# Fitting a nanobody to the toxin RelE

A binder for this site on RelE, an addiction module toxin from Streptomyces, faced a mixed chemical problem. Exposed aromatic and methionine side chains lay among charged groups and a strand's polar backbone, so covering the greasy parts risked burying polar atoms without partners.

Target sequence: MKGMVELYAVEAEPEVVSWMTGLIDRHHAHVDFAVGMLAEQVETLRGPYCKHLGGKTWELRFNLGTQAHRVSYWVAPGKRIVLLTHFRKTKMNEKAEVARAIAAQAACEARHAGEATHEYSRATKKGE

Starting nanobody: EVQLVESGGGLVKPGGSLRLSCAASGRSLSNPIMAWFRQAPGKEREFVSAIAGERTTLYADSVKGRFTISRDNAKNSLYLQMNSLRAEDTAVYYCAAGRRDVGGTDEEGYDYWGQGTLVTVSS

The predicted pose of the binder on its target:
């Protein structure tokens, strides 16, 4: 008997890929954990783990060390989750970042019927 | 309120294996994130492993490749399979649950804790 079939693939826009590439190993592993939780539980996941931003745009919420981080995403056709933008949360930057995330979702959807230009694999290990 | 009870600790020689269990009981057993921590004599409690859902896992570097976390939601149980044990794995192992964010490695984020089970690895 199959458990959750893990039907959602994860894709990432270049901004998110670039950010993840620069993370130390421990932080990269934590981001993989957060993204994996999202992919496994997207249909049931609720606050405080994620937040609806508007329209089709959502935000995954997590910490790296003591710093709050946010990755925006949307659930695209074909059971795909596309990671759109990243920022480190401060008290002053959240409004602008929400607007940017919503715009990124719209641009992503318009380009390829919602396809990202880069694939993200949670199985990809840093180095070999 | 959730109660957690660990079992499966014991004495084992280096290179051996043990399987720890944690039985969860109480109200609502939907715990999105559960974890194992350990505390060696004279040291601070440290993160060992976490699981979100059934398949999403995180390991401390010191146990990666040797330990496997798993859970059985039907039985409300969490497991830690420990292989290739070393003397430095000697510790009291604690099960943790009740986390309200996606953090996993800091002990302060978990609301519920078991009393611990002792693992001793001795040559």
């Amino acid at each position: 008997m199959k458990g959750m079939v893990e039907l959602y693939a994860v894709e990432a826009e270049p901004e998110v890929v670039s950010w993840m590439t620069g993370l130390i190993d421990r932080h990269h592993a934590h981001v993989d954990f957060a993204v994996g939780m999202l992919a496994e539980q997207v249909e049931t996941l609720r606050g405080p783990y994620c937040k609806h931003l508007g329209g089709k745009t959502w935000e995954l919420r997590f910490n790296l060390g003591t710093q709050a981080h946010r990755v925006s995403y949307w659930v695209a056709p074909g059971k795909r989750i596309v990671l759109l933008t990243h920022f480190r949360k401060t008290k002053m930057n959240e409004k602008a970042e929400v607007a940017r995330a919503i715009a990124a979702q719209a641009a992503c959807e318009a380009r390829h019927a919602g396809e990202a230009t880069h694939e993200y694999s949670r199985a990809t290990k840093k180095g070999e | 309120e959730v109660q957690l009870v660990e079992s499966g600790g014991g004495l084992v020689k280096p290179g051996g294996s043990l399987r720890l269990s944690c039985a969860a009981s109480g109200r609502s057993l939907s715990n999105p994130i559960m974890a194992w921590f350990r505390q060696a004599p004279g040291k601070e409690r440290e993160f060992v492993s976490a699981i979100a859902g059934e398949r999403t896992t995180l390991y401390a570097d010191s146990v990666k490749g040797r330990f496997t976390i798993s859970r059985d939601n039907a039985k409300n149980s969490l497991y830690l399979q420990m292989n290739s044990l070393r003397a430095e794995d000697t510790a009291v192992y604690y099960c943790a649950a009740g986390r309200r964010d996606v953090g996993g490695t800091d002990e302060e984020g978990y609301d519920y804790w078991g009393q611990g089970t002792l693992v001793t690895v001795s040559s």

All structures and outcomes here came from a structural model and remain plausible but untested predictions. Residues are numbered sequentially along each chain, without an antibody numbering scheme.

Initially, the nanobody's CDR2 region lay against the target helix carrying Phe33, Met37 and Glu40, while its CDR1 and CDR3 loops reached target Tyr49. Each step mutated the working design, the best so far, and was compared with it.

Step 1. With p.Val102Thr in CDR3, predicted binding was about the same, and valine stayed. Similarly shaped threonine still touched target Ala34, Met37 and Tyr49. It lost contact with target Phe62 and a backbone hydrogen bond to His30, but bonded to the backbone of target Arg61, perhaps an even trade.

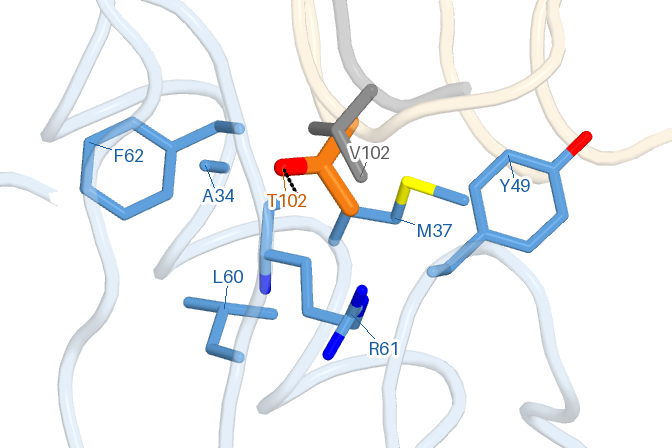
The p.Val102Thr mutation, old side chain gray and new orange, with target residues including Met37, Tyr49 and Arg61 in blue. Throughout, dashed lines are the polar contacts of just the one model drawn; the description keeps to bonds found in a majority of the models.

Step 2. The CDR3 mutation p.Thr105Phe ranked better and entered the working design. Threonine had only grazed target His30, whereas phenylalanine rested against both Arg26 and His30. A broad ring probably suited the flat faces of these target side chains.

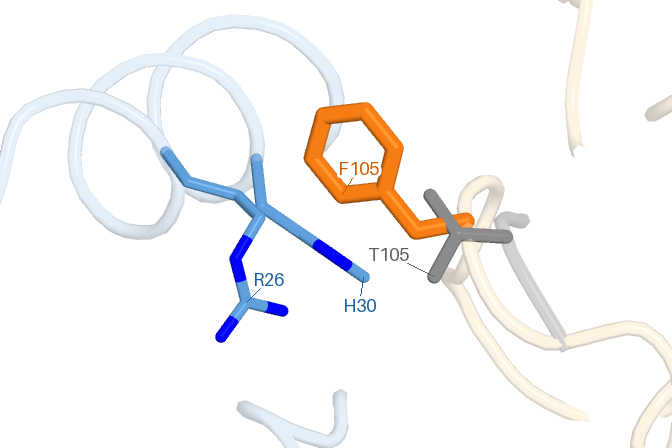
Binder p.Thr105Phe beside target Arg26 and His30.

Step 3. Predicted affinity fell with p.Gly53Tyr/p.Val102Tyr. In CDR2, Tyr53 reached target Met37 and Gln41, but binder Tyr102 lost valine's contact with target Ala34 and its backbone bonds to His30 and Arg61. Two nearby CDR3 hydrogen bonds also disappeared. Bulk may have displaced the loop, though neither mutation was tested alone.

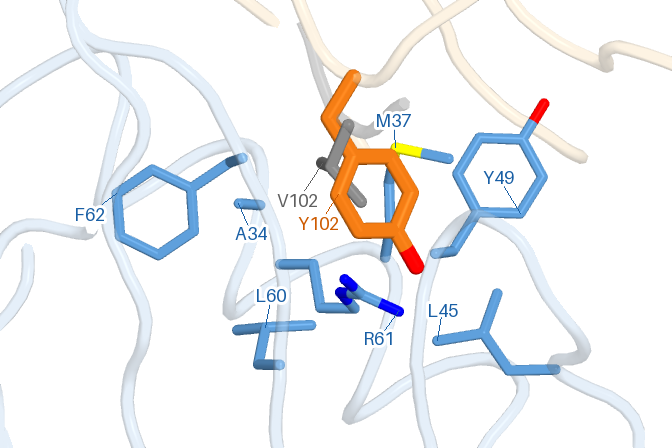
Binder p.Val102Tyr among target Met37, Tyr49 and Phe62.

Step 4. The pair p.Thr56Leu/p.Phe105Thr ranked far worse. No reliable pose emerged, leaving only the old contacts as clues. In CDR2, Thr56 had hydrogen-bonded to target Glu40 and the Gly36 backbone. Leucine lacks its hydroxyl, but the useful ring at binder position 105 was removed too, so the costs could not be separated.

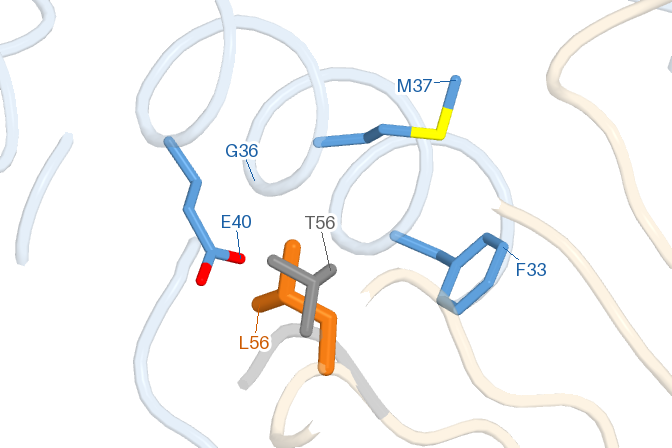
The p.Thr56Leu site with target Phe33, Gly36, Met37 and Glu40.

Step 5. For p.Thr56Tyr/p.Val102Gln, predicted binding was much weaker. Binder Tyr56 lost threonine's hydrogen bonds and its packing against target Phe33 and Met37, while neighboring binder Arg55 let go of target Glu40. Binder Gln102 retained valine's packing partners but not its bond to target His30. The disruption looked greater in CDR2, although either mutation could have contributed.

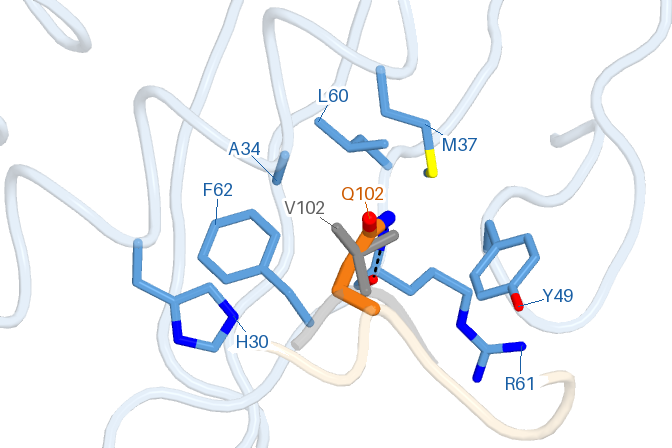
Binder p.Val102Gln near target Ala34, Met37, Tyr49 and Arg61.

Step 6. On its own, p.Gly53Glu had a negative predicted effect. Glycine had sat at the fringe of target Glu40 and Gln41. Glutamate made contact with Gln41, but binder Glu54 now lay close to target Glu40, suggesting repulsion between like charges.

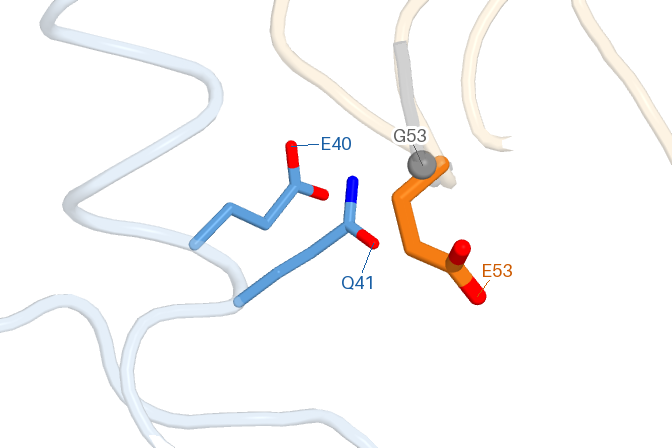
Binder p.Gly53Glu next to target Glu40 and Gln41.

Step 7. Combining p.Ala52Leu/p.Phe105Thr made the nanobody far less likely to bind, by the model, which could not place it with confidence. In CDR2, Ala52 had nestled against target Phe33 and Met37. Leucine may have crowded that spot, compounding the loss of the binder's Phe105 ring.

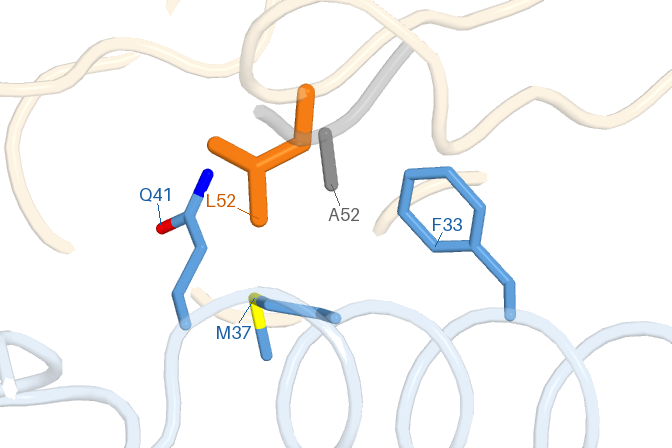
The p.Ala52Leu site with target Phe33, Met37 and Gln41.

Step 8. The single mutation p.Ala52Ile ranked far worse, again without a trustworthy pose. This time binder Phe105 was intact, isolating the effect of position 52. The likely explanation was that the space against target Phe33 and Met37 fitted a methyl group but not a branched chain.

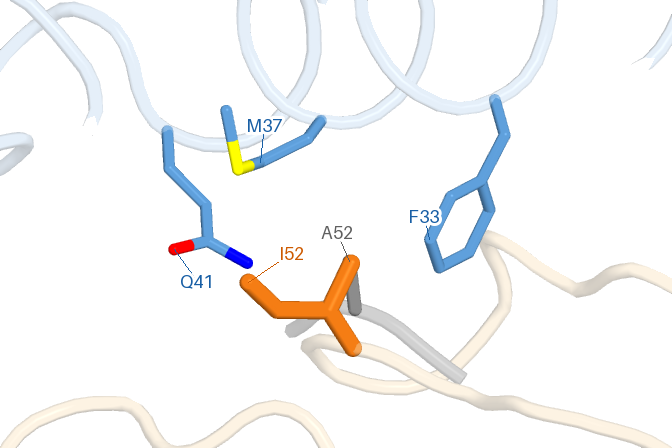
The p.Ala52Ile site with target Phe33, Met37 and Gln41.

Step 9. Predicted affinity dropped with p.Gly53Thr. Threonine touched target Glu40 and Gln41 and hydrogen-bonded to Glu40, but binder residues 54, 55 and 56 all lost their backbone bonds to that glutamate. Together with the tyrosine and glutamate variants, this suggested that glycine allowed a loop shape that side chains disturbed.

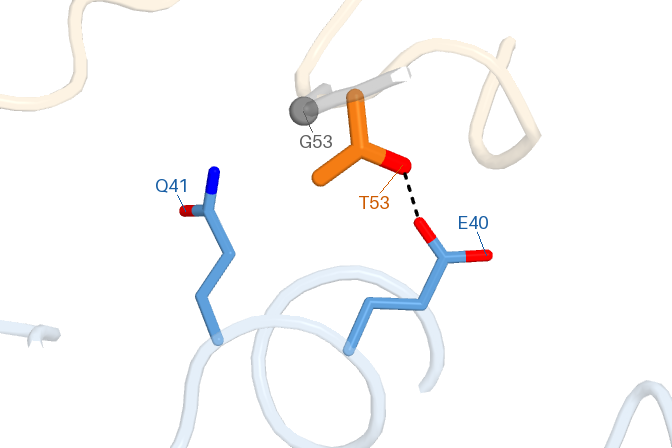
Binder p.Gly53Thr beside target Glu40 and Gln41.

Step 10. In CDR3, p.Arg100Val left the ranking essentially unchanged and was not kept. Both side chains merely brushed target Pro48 and Tyr49. Binder Ile33 and Gly98 gained contacts with target Tyr49 while binder Arg55 lost one with target Val5, but position 100 itself appeared to contribute little.

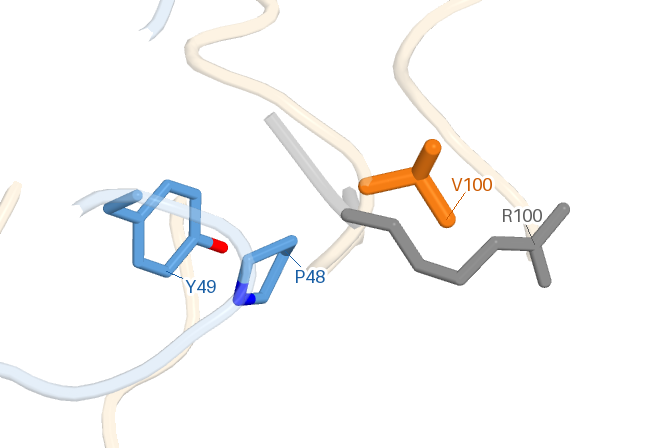
Binder p.Arg100Val near target Pro48 and Tyr49.

Step 11. The predicted effect of p.Arg99Ser/p.Asp106Glu was positive, and both CDR3 mutations were carried forward. Binder Asp106 had lacked a steady partner, while the longer glutamate reached target Asn63 and Gly65, bonding to the latter's backbone. Binder Ser99 lost arginine's backbone bond to target Tyr49, but adjacent Gly98 formed one. Extra reach may have helped, although neither mutation was isolated.

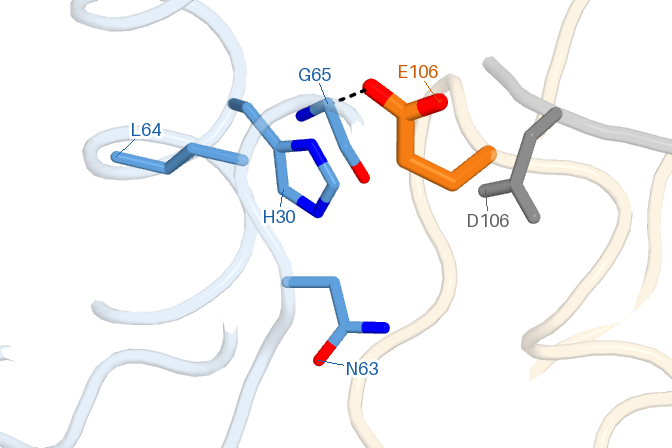
Binder p.Asp106Glu with target His30, Asn63, Leu64 and Gly65.

Step 12. With p.Gly104Asn/p.Phe105Thr, predicted binding weakened. Binder Phe105 had by now spanned target Arg26, Ala29 and His30, and threonine kept only His30. Binder Asn104 found no stable contact where glycine had skimmed the helix, and two CDR3 backbone bonds vanished. Losing the ring probably explained at least part of the decline.

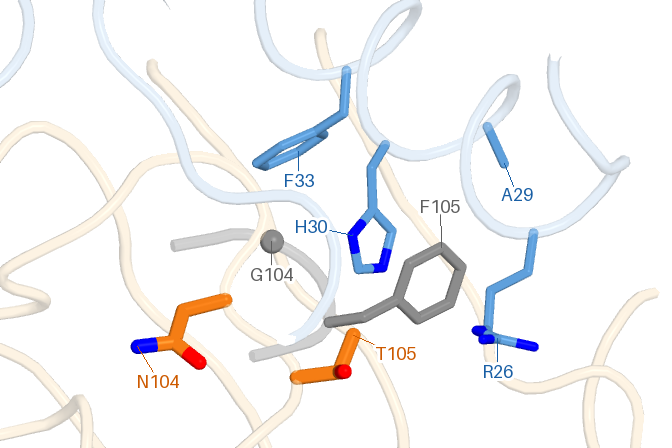
Binder p.Gly104Asn/p.Phe105Thr with target Arg26, Ala29, His30 and Phe33.

Step 13. The variant p.Ile51Leu/p.Gly103Ile ranked better and became the working design. Direct contacts did not explain why: CDR2 position 51 still hardly met target Phe33, and CDR3 position 103 lost its backbone bond to target His30. In CDR1, however, Asn31 gained hydrogen bonds to target Gln41 and Tyr49 and leaned against the latter, so the pair may have acted indirectly.

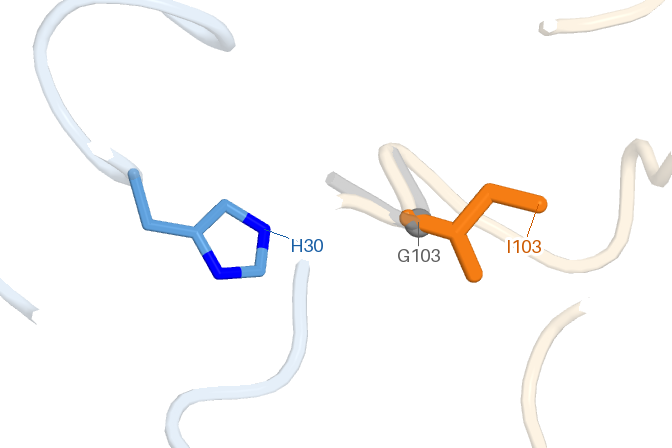
Binder p.Gly103Ile beside target His30.

Step 14. Predicted affinity fell sharply with p.Leu58Asn/p.Val102Ser. In CDR2, Asn58 kept contact with target Phe33 but lost Ala29. Binder Ser102 left valine's patch of target Phe33, Ala34, Met37 and Tyr49 for Phe62 and Asn63. Both mutations put polar groups where hydrocarbon had covered a greasy surface, a plausible shared cause.

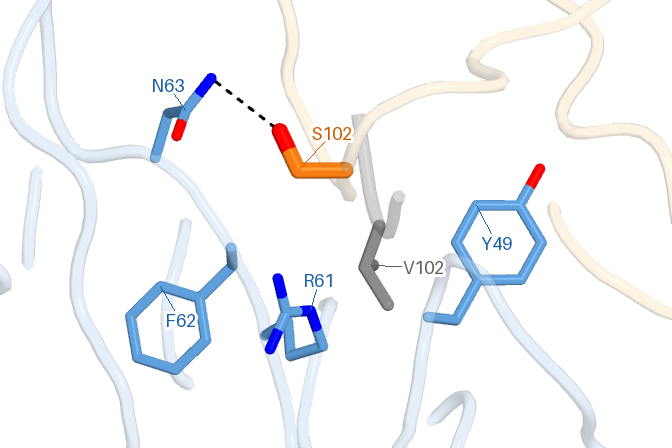
Binder p.Val102Ser with target Tyr49, Arg61, Phe62 and Asn63, the old binder overlaid on the new pose.

Step 15. Alone, p.Phe105Leu had a strongly negative predicted effect. Leucine held on to target His30 but lost Arg26 and Ala29, and binder Asn31 parted from target Tyr49. Hydrophobicity was apparently insufficient without the ring's reach and flat shape.

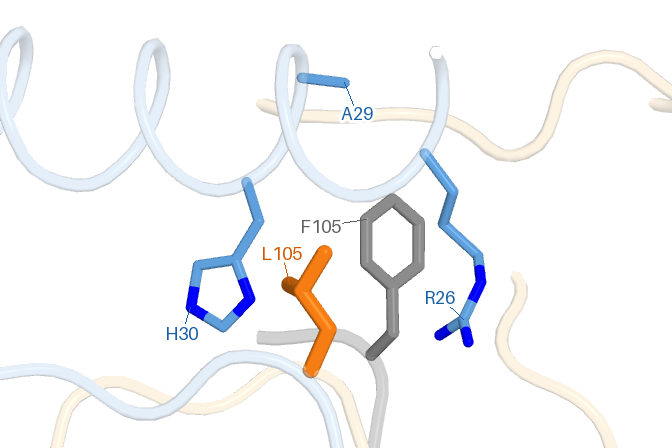
Binder p.Phe105Leu with target Arg26, Ala29 and His30.

Step 16. The combination p.Leu51Ile/p.Phe105Leu ranked worse than the working design. Binder Leu105 touched target His30 and Phe33, again missing Arg26 and Ala29, while binder position 51 remained peripheral. The drop was smaller than with p.Phe105Leu alone, a caution against crediting Leu51 for the gain in step 13.

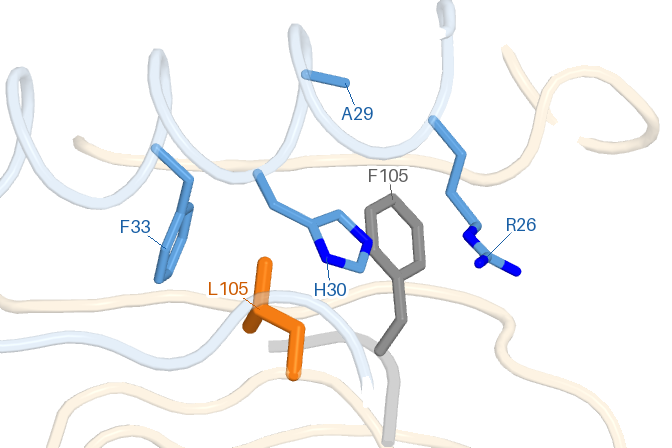
Binder p.Phe105Leu with target Arg26, Ala29, His30 and Phe33.

The best design overall was that of step 13, carrying p.Ile51Leu/p.Arg99Ser/p.Gly103Ile/p.Thr105Phe/p.Asp106Glu. It ranked far better than the start and had a confidently predicted interface.

Final sequence: EVQLVESGGGLVKPGGSLRLSCAASGRSLSNPIMAWFRQAPGKEREFVSALAGERTTLYADSVKGRFTISRDNAKNSLYLQMNSLRAEDTAVYYCAAGSRDVIGFEEEGYDYWGQGTLVTVSS

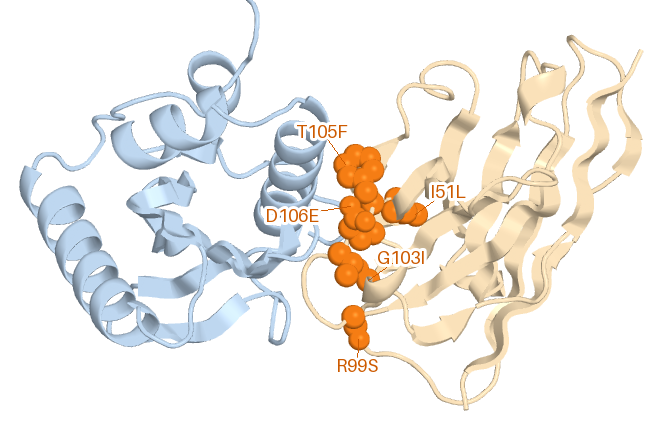
The whole final complex, with the target pale blue, the binder pale orange and side chains that differ from the start as orange spheres.

Against this target, the predictions favored compact hydrophobic cover for the helix around Phe33 and Met37, supplied by binder Ile33, Ala50, Ala52, Leu58 and Val102. Position 52 did best small, and position 102 tolerated valine-sized threonine. In CDR2, they favored Gly53 and Thr56, with the backbone of residues 54 to 56 and the threonine hydroxyl gripping target Glu40.

They also favored an aromatic ring at binder position 105, across target Arg26, Ala29 and His30. Polar contacts completed the final model, with binder Glu106 forming a salt bridge to target Arg26 and binder Asn31 bonding to target Gln41 and Tyr49. The model disfavored bulk at binder position 52, replacing Gly53 and removing the Phe105 ring. On the weaker evidence of paired mutations, it also argued against replacing Thr56, making Leu58 polar, or straying far from valine's shape at 102.